# Designing a nanobody against KlcA

The target is the antirestriction protein KlcA: MQYAKPVTLNVEECDRLFFLPYLFGQDFLYVEASVYALAKKMMPEYEGGFWHFIRLPDGGGYMMPDGDRFHMVNGANWFDRTVSADAAGIILTSLVINRQLWLYHDSGDAGLTQLYRMRDAQLWRHIEFHPECNAIYAALD

The starting nanobody, numbered sequentially along its chain: QLQLVESGGGLVQAGGSMRLSCAASRNVEDLIVGWHRQAPGKQRELVAKIGKLTIDYADSVKGRFTISRDNTKNTVYLQMNSLKVEDTAVYYCAAIDKLLNKQYWGQGTQVTVSS

Co-folded model of the target and the binder:
Amino acid sequence: MQYAKPVTLNVEECDRLFFLPYLFGQDFLYVEASVYALAKKMMPEYEGGFWHFIRLPDGGGYMMPDGDRFHMVNGANWFDRTVSADAAGIILTSLVINRQLWLYHDSGDAGLTQLYRMRDAQLWRHIEFHPECNAIYAALD
Amino acid sequence: QLQLVESGGGLVQAGGSMRLSCAASRNVEDLIVGWHRQAPGKQRELVAKIGKLTIDYADSVKGRFTISRDNTKNTVYLQMNSLKVEDTAVYYCAAIDKLLNKQYWGQGTQVTVSS
Repeated sequence: MQYAKPVTLNVEECDRLFFLPYLFGQDFLYVEASVYALAKKMMPEYEGGFWHFIRLPDGGGYMMPDGDRFHMVNGANWFDRTVSADAAGIILTSLVINRQLWLYHDSGDAGLTQLYRMRDAQLWRHIEFHPECNAIYAALD
Repeated sequence: QLQLVESGGGLVQAGGSMRLSCAASRNVEDLIVGWHRQAPGKQRELVAKIGKLTIDYADSVKGRFTISRDNTKNTVYLQMNSLKVEDTAVYYCAAIDKLLNKQYWGQGTQVTVSS
């Protein structure tokens, strides 16, 4: 069976206010901040800047830093590669979604647990067809 | 508690091959296991790692080195082909247990590539 690569869509400026509540639910401000904090931790040259919000055609999405390529490091799994901004965004968003999923499950928040299961699955299906999937998998390993 | 014991190092001529072995005291299939090396005067660098999802190599060794794992023997191997003088270093086996947030290191084995 052959799969077509999913088409992603950059969220327009006027829609940015609605995207993160859609993506992350009621805790979206905290979760957004967690993505930025993780970027600072994993990307030694990161100094902030604009972030794009990317919608996936099958639902969900991710946050993507503006730029071309980013050097990402994680001592917890010996990840040390330079990847595209798109791959960096996917990695950072996936790690934060996974952390929040575990926390919501452990605390008994059934609604957010179900939302984050869905967001995790949507993003992992997208990763499978990504041209940098091996680098993304290495980062998530 | 995990112990890692390297073997297989020594002297080899440039262009030659060598296989390093890392024997683990228990099953490591759920761990990230890797080989690092440190040449004199240089920082220690990751050479190759094998995790649950991926195998990854430093650019300097791609195509020449192969990492593999035999879970029935709790052993990780580094096959090193087309060796260069620049590959001379102490090679360390290491593992990460992400559940315990702990790293384990072997004592290292010297690999010397002569011209």

Every structure and every change in binding described here is a computed prediction, not a measurement.

## CDR2 and the end of the target chain

Q: Is L53F, in the binder's CDR2 loop, worth making?

A: Probably not here; binding is predicted to fall. Leu53 rests against the target's last residue, Asp141, and hydrogen-bonds to it through its own backbone. Phenylalanine does the same, so the larger ring finds no new partner, and the contacts do not explain the loss. The parent sequence, meaning the best design so far, remains the starting one.

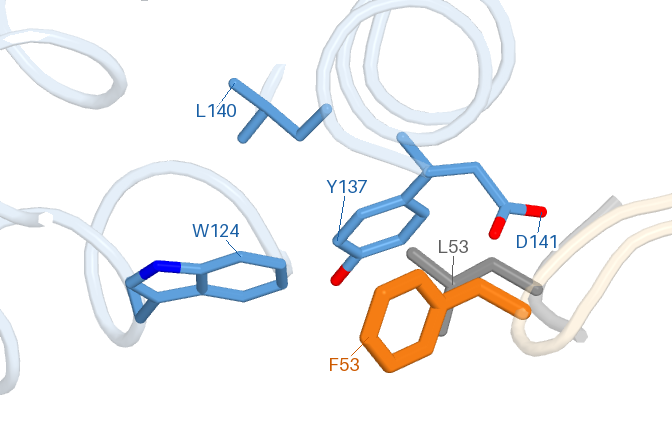
L53F, with the old side chain gray, the new one orange, and target residues Trp124, Tyr137, Leu140 and Asp141 blue. Each close-up shows one of several predicted models, with close polar atoms joined by dashes; a bond that most other predictions lack is treated as absent in the text.

Q: Suppose K49N is introduced in CDR2. Is binding predicted to drop?

A: Yes, and steeply. Lys49 lies against the target's Trp78 and hydrogen-bonds to the target backbone at Asn77 and Trp78. Lysine suits this double role, with a long hydrocarbon stem and an amine at the tip. Asparagine may be too short for it, though the variant cannot be placed reliably enough to tell. Lys49 stays.

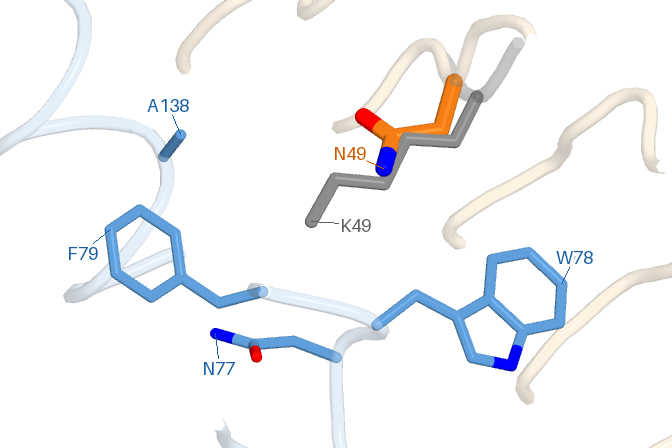
K49N beside target residues Asn77, Trp78, Phe79 and Ala138.

## CDR3 and CDR1 around the target's Trp78

Q: Does binding survive the CDR3 mutation K98H intact?

A: No, it is predicted to weaken. Lys98 donates a hydrogen bond to the backbone of the target's Asp141, whereas histidine only grazes that residue and the target's Ala76 and Asn77. The shorter, stiffer side chain probably cannot put a donor in the same place. The parent keeps lysine.

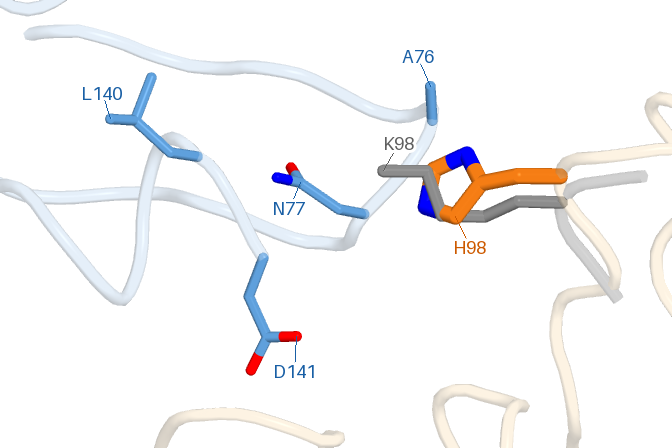
K98H with target residues Ala76, Asn77, Leu140 and Asp141.

Q: Is G34V, in CDR1, tolerated without loss of affinity?

A: No, predicted affinity falls sharply. Gly34 makes only glancing contact with the target's Trp78, and the valine variant has no trustworthy modelled arrangement. A plausible reading is that glycine, lacking a side chain, leaves room that the tryptophan or the binder's own fold needs. Gly34 is retained.

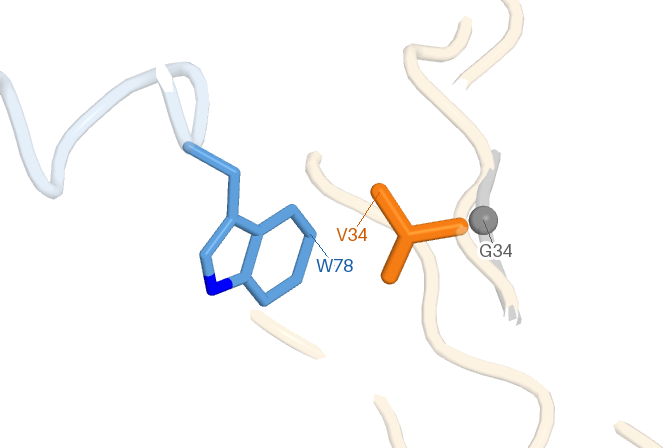
G34V next to the target's Trp78.

Q: How would binding shift if CDR3 took on I96V?

A: It is predicted to weaken. Ile96 nestles against the target's Ala76, Asn77 and Trp78. Valine is just one carbon smaller and may fill this space less well, but its contacts are unknown because the complex is not modelled with confidence. The parent is unchanged.

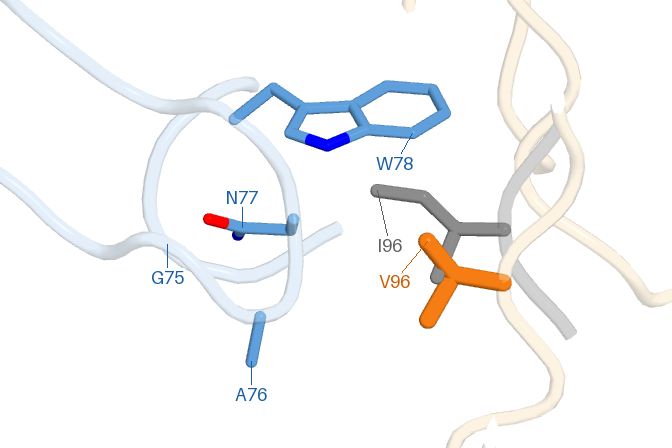
I96V with target residues Gly75, Ala76, Asn77 and Trp78.

## CDR2 along the target's last helix

Q: For binding, is T54S in CDR2 an upgrade or a downgrade?

A: A predicted upgrade. Like threonine, serine sits against the target's Tyr137 and Ala138 and hydrogen-bonds to its Asp141 through both backbone and hydroxyl. The gains appear elsewhere: the binder's Leu53, Asp56 and Gln103 now meet the target's Leu140, Ala138 and Trp78, respectively. Removing a methyl group while keeping the hydroxyl may let the binder settle closer. T54S joins the parent sequence.

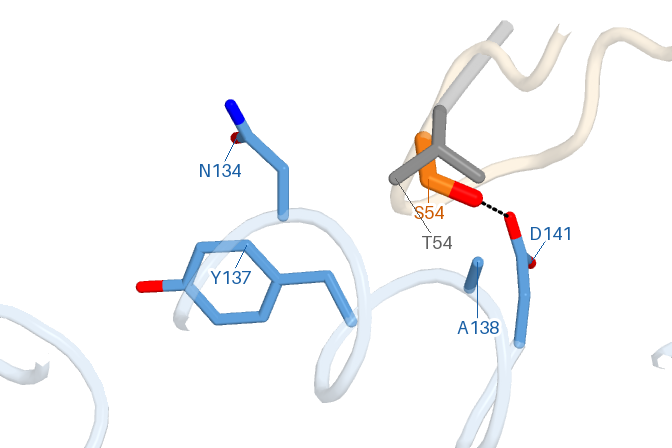
T54S with target residues Asn134, Tyr137, Ala138 and Asp141.

Q: Is it worth adding K52D in the same loop?

A: Probably not; weaker binding is predicted. Lysine and aspartate both bond to the target's Asp141 through the binder's backbone, so no lost contact accounts for the result. Charge may: the mutation replaces a positive side chain with a negative one near an acidic target residue. Lys52 remains.

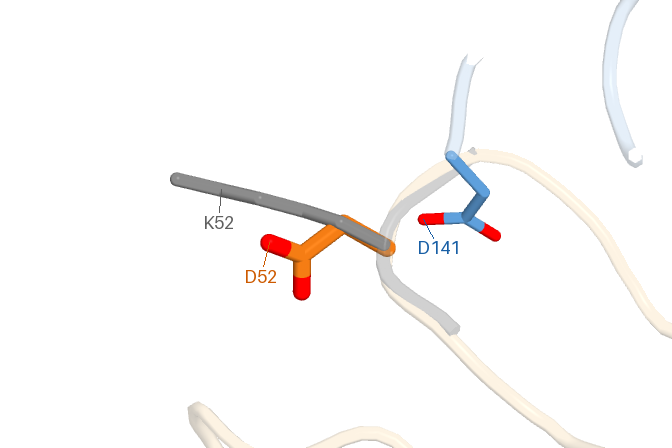
K52D near the target's Asp141.

Q: Assume the next step is S54K. Is binding predicted to drop?

A: Yes, by a wide margin. Ser54 fits against the target helix at Tyr137 and Ala138 while offering its hydroxyl to the target's Asp141. With lysine, no dependable binding geometry emerges. A positive charge might seem attractive near aspartate, but the order of serine, threonine and lysine suggests that small size matters more here. Ser54 is kept.

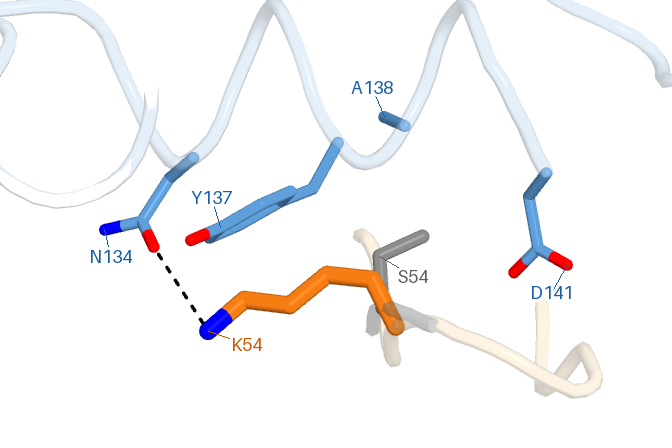
S54K with target residues Asn134, Tyr137, Ala138 and Asp141.

## Charged side chains in CDR2 and CDR3

Q: Does binding come through K49T intact?

A: No, it is expected to weaken. Threonine still touches the target's Trp78 but lacks the hydrogen bond that Lys49 makes to the backbone of the target's Asn77. The penalty is milder than asparagine's in the earlier parent, yet both short replacements suggest that lysine's reach matters. The mutation is dropped.

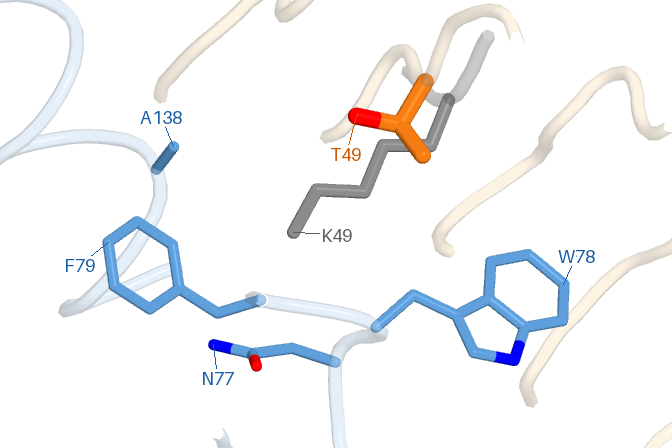
K49T beside target residues Asn77, Trp78, Phe79 and Ala138.

Q: Is K98R tolerated without loss of affinity?

A: Yes, predicted affinity is about the same. Arginine keeps lysine's hydrogen bond to the target backbone at Asp141, adds another at Ala76, and leans on the target's Ala76 and Asn77 instead of Asp141. Meanwhile, the binder's Gln103 loses its packing against the target's Trp78. Taken with K98H, this suggests that the position needs a long hydrogen-bond donor. With no net gain, the parent keeps Lys98.

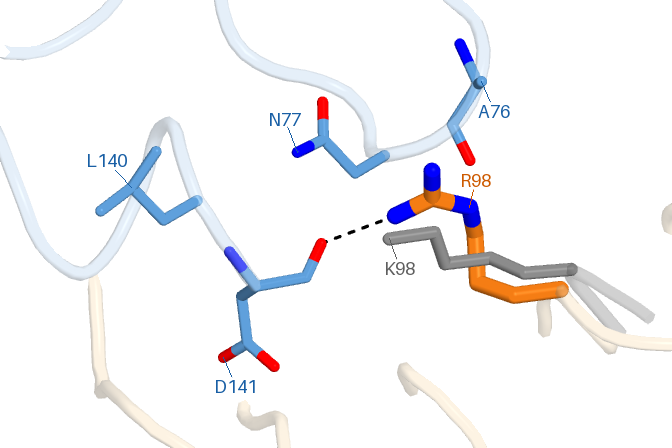
K98R with target residues Ala76, Asn77, Leu140 and Asp141.

Q: How would binding shift with D56N in CDR2?

A: It is predicted to stay about level. Asp56 forms a salt bridge with the target's Arg81 and rests on its Ala138; asparagine merely brushes these and the target's Asn134. The binder's Ser54 and Gln103 also lose packing against the target's Ala138 and Trp78, while its Lys49 gains a bond to the Trp78 backbone. That bond may compensate, or the salt bridge may contribute little. Asp56 stays.

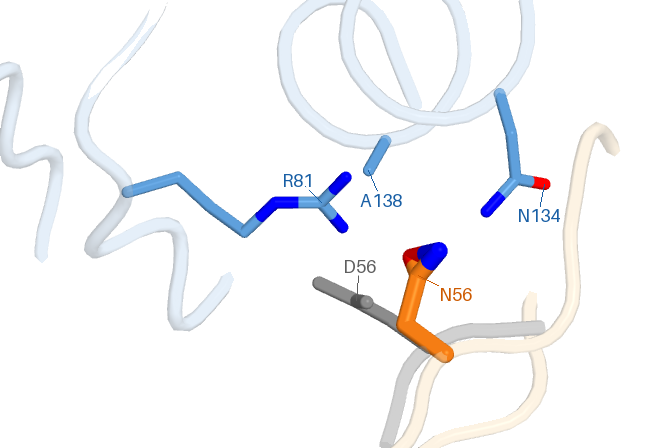
D56N with target residues Arg81, Asn134 and Ala138.

## The CDR1 edge

Q: Is V28I, in CDR1, an upgrade or a downgrade?

A: Neither; the prediction is a sideways move. Neither valine nor isoleucine makes lasting contact with the target here, so the extra carbon presumably has nothing to engage. The parent retains Val28.

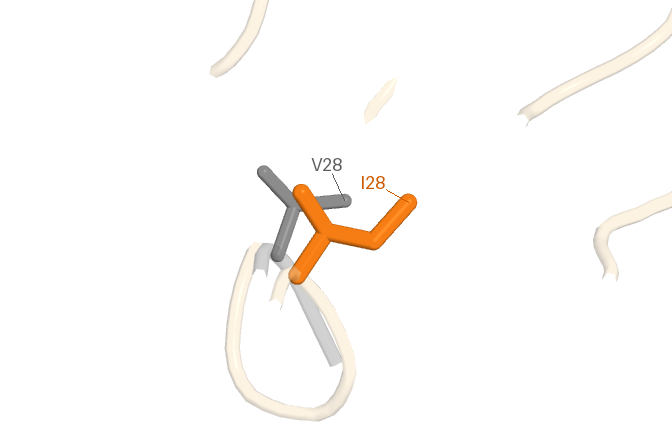
V28I, with no target residue near enough to be drawn.

Q: Is V33L, further along CDR1, worth making?

A: Not for binding; no real change is expected. Both side chains only skim the target's Trp78. New hydrogen bonds appear elsewhere, from the binder's Lys49 to the target's Ala138 backbone, and from the binder's Gln103 to the target's Gly75 backbone and Trp78. They bring no predicted benefit, and the mutation is not carried forward.

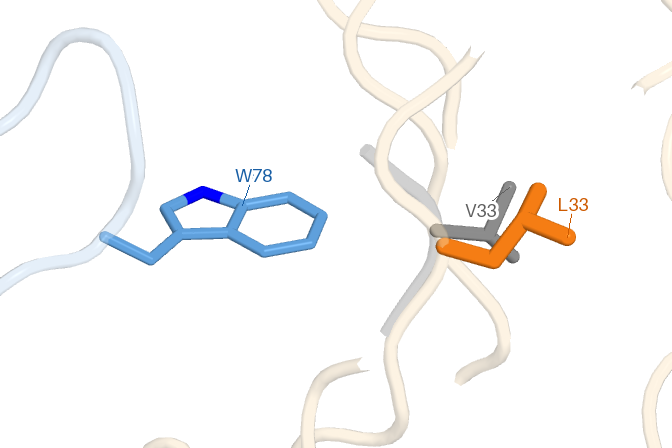
V33L near the target's Trp78.

## CDR2 and the target's helical face

Q: Assume L53F is introduced into the parent that now carries Ser54. Is binding predicted to drop?

A: No, it is predicted to rise. In this parent, Leu53 already contacts the target's Trp124, Leu140 and Asp141. Phenylalanine keeps those contacts and the backbone hydrogen bond to Asp141, and also reaches the target's Tyr137. The binder's Ser54 now packs against Asp141 as well.

The same mutation lowers predicted binding in the first step, and the two parents differ only at position 54. Serine probably lets the loop sit where an aromatic ring can use this hydrophobic patch. L53F joins the parent sequence.

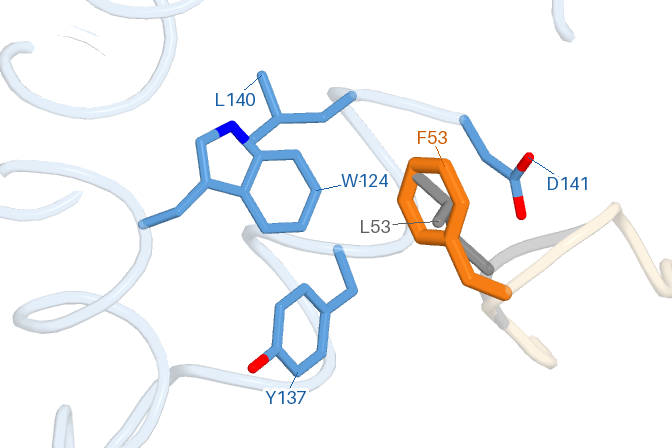
L53F with target residues Trp124, Tyr137, Leu140 and Asp141.

## The rim around the target's Trp78

Q: With Phe53 in place, does binding survive V33L intact?

A: Yes, it is predicted to hold steady. Leucine, like valine, makes only faint contact with the target's Trp78, and this time no contacts are gained elsewhere. The position seems indifferent to this swap in either parent, so Val33 remains.

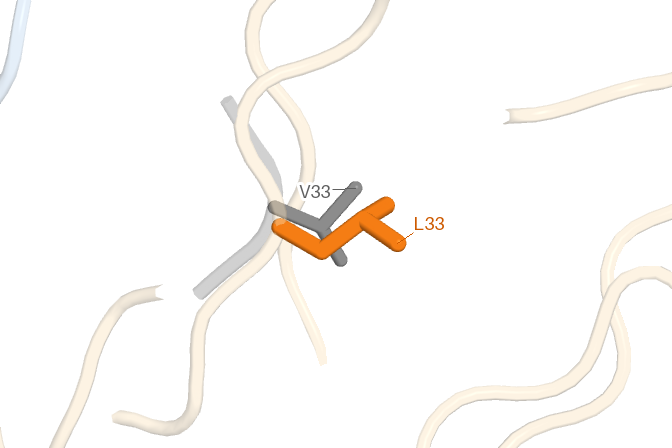
V33L, with no target residue close enough to be shown.

Q: Is Q103E, in CDR3, tolerated without loss of affinity?

A: Yes, with computed affinity essentially unchanged. Gln103 lightly touches the target's Gly75 and Trp78, whereas glutamate hydrogen-bonds to Trp78. The cost of drawing a charged group partly out of water may cancel that bond's value. The parent keeps glutamine.

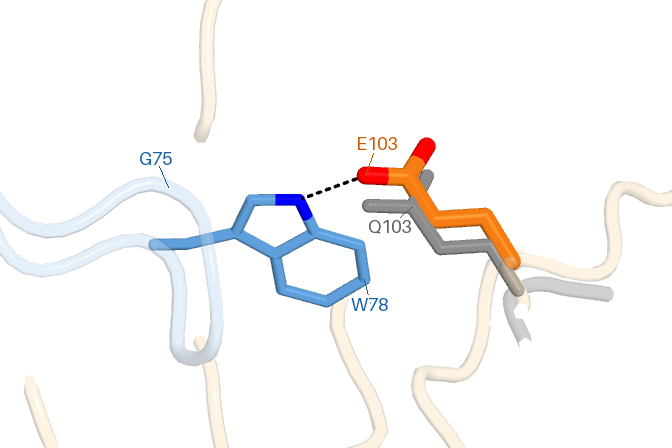
Q103E with target residues Gly75 and Trp78.

## The whole interface

The best design carries T54S and L53F. It is predicted to bind far better than the starting nanobody, with moderate confidence in the modelled interface.

Its sequence is: QLQLVESGGGLVQAGGSMRLSCAASRNVEDLIVGWHRQAPGKQRELVAKIGKFSIDYADSVKGRFTISRDNTKNTVYLQMNSLKVEDTAVYYCAAIDKLLNKQYWGQGTQVTVSS

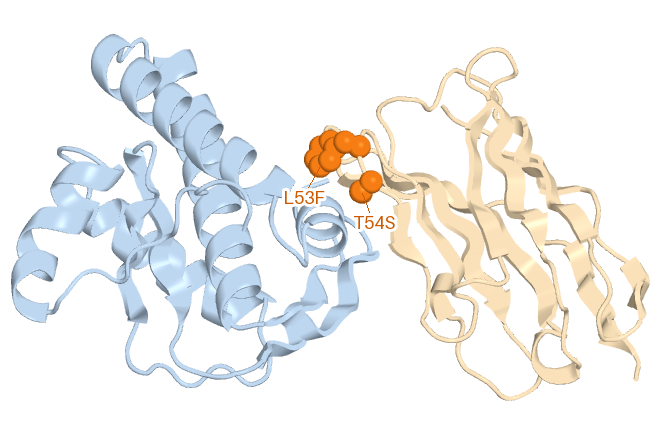
The final complex, with the target pale blue, the binder pale orange, and the side chains changed by L53F and T54S as orange spheres.

The predictions favor a binder that holds two neighboring parts of KlcA. One is the target's Trp78, surrounded by the binder's Ile32, His36, Leu46, Lys49, Ala94 and Ile96. Here they favor glycine at binder position 34, the full bulk of isoleucine at 96, and a lysine at 49 that can lie along the ring and reach the target backbone.

The other is the end of the target chain. The binder's backbone at positions 52 to 54 hydrogen-bonds to the target's Asp141, helped by a long donor, lysine or arginine, at 98. Position 54 does best with a small hydroxyl side chain. Once serine is there, position 53 favors phenylalanine against the target's Trp124, Tyr137 and Leu140.

The predictions argue against shortening binder residues 49, 96 or 98, adding bulk at 34 or 54, and placing aspartate at 52. Conservative swaps at 28, 33, 56 and 103 leave predicted binding about level, even when they add a hydrogen bond or remove a salt bridge.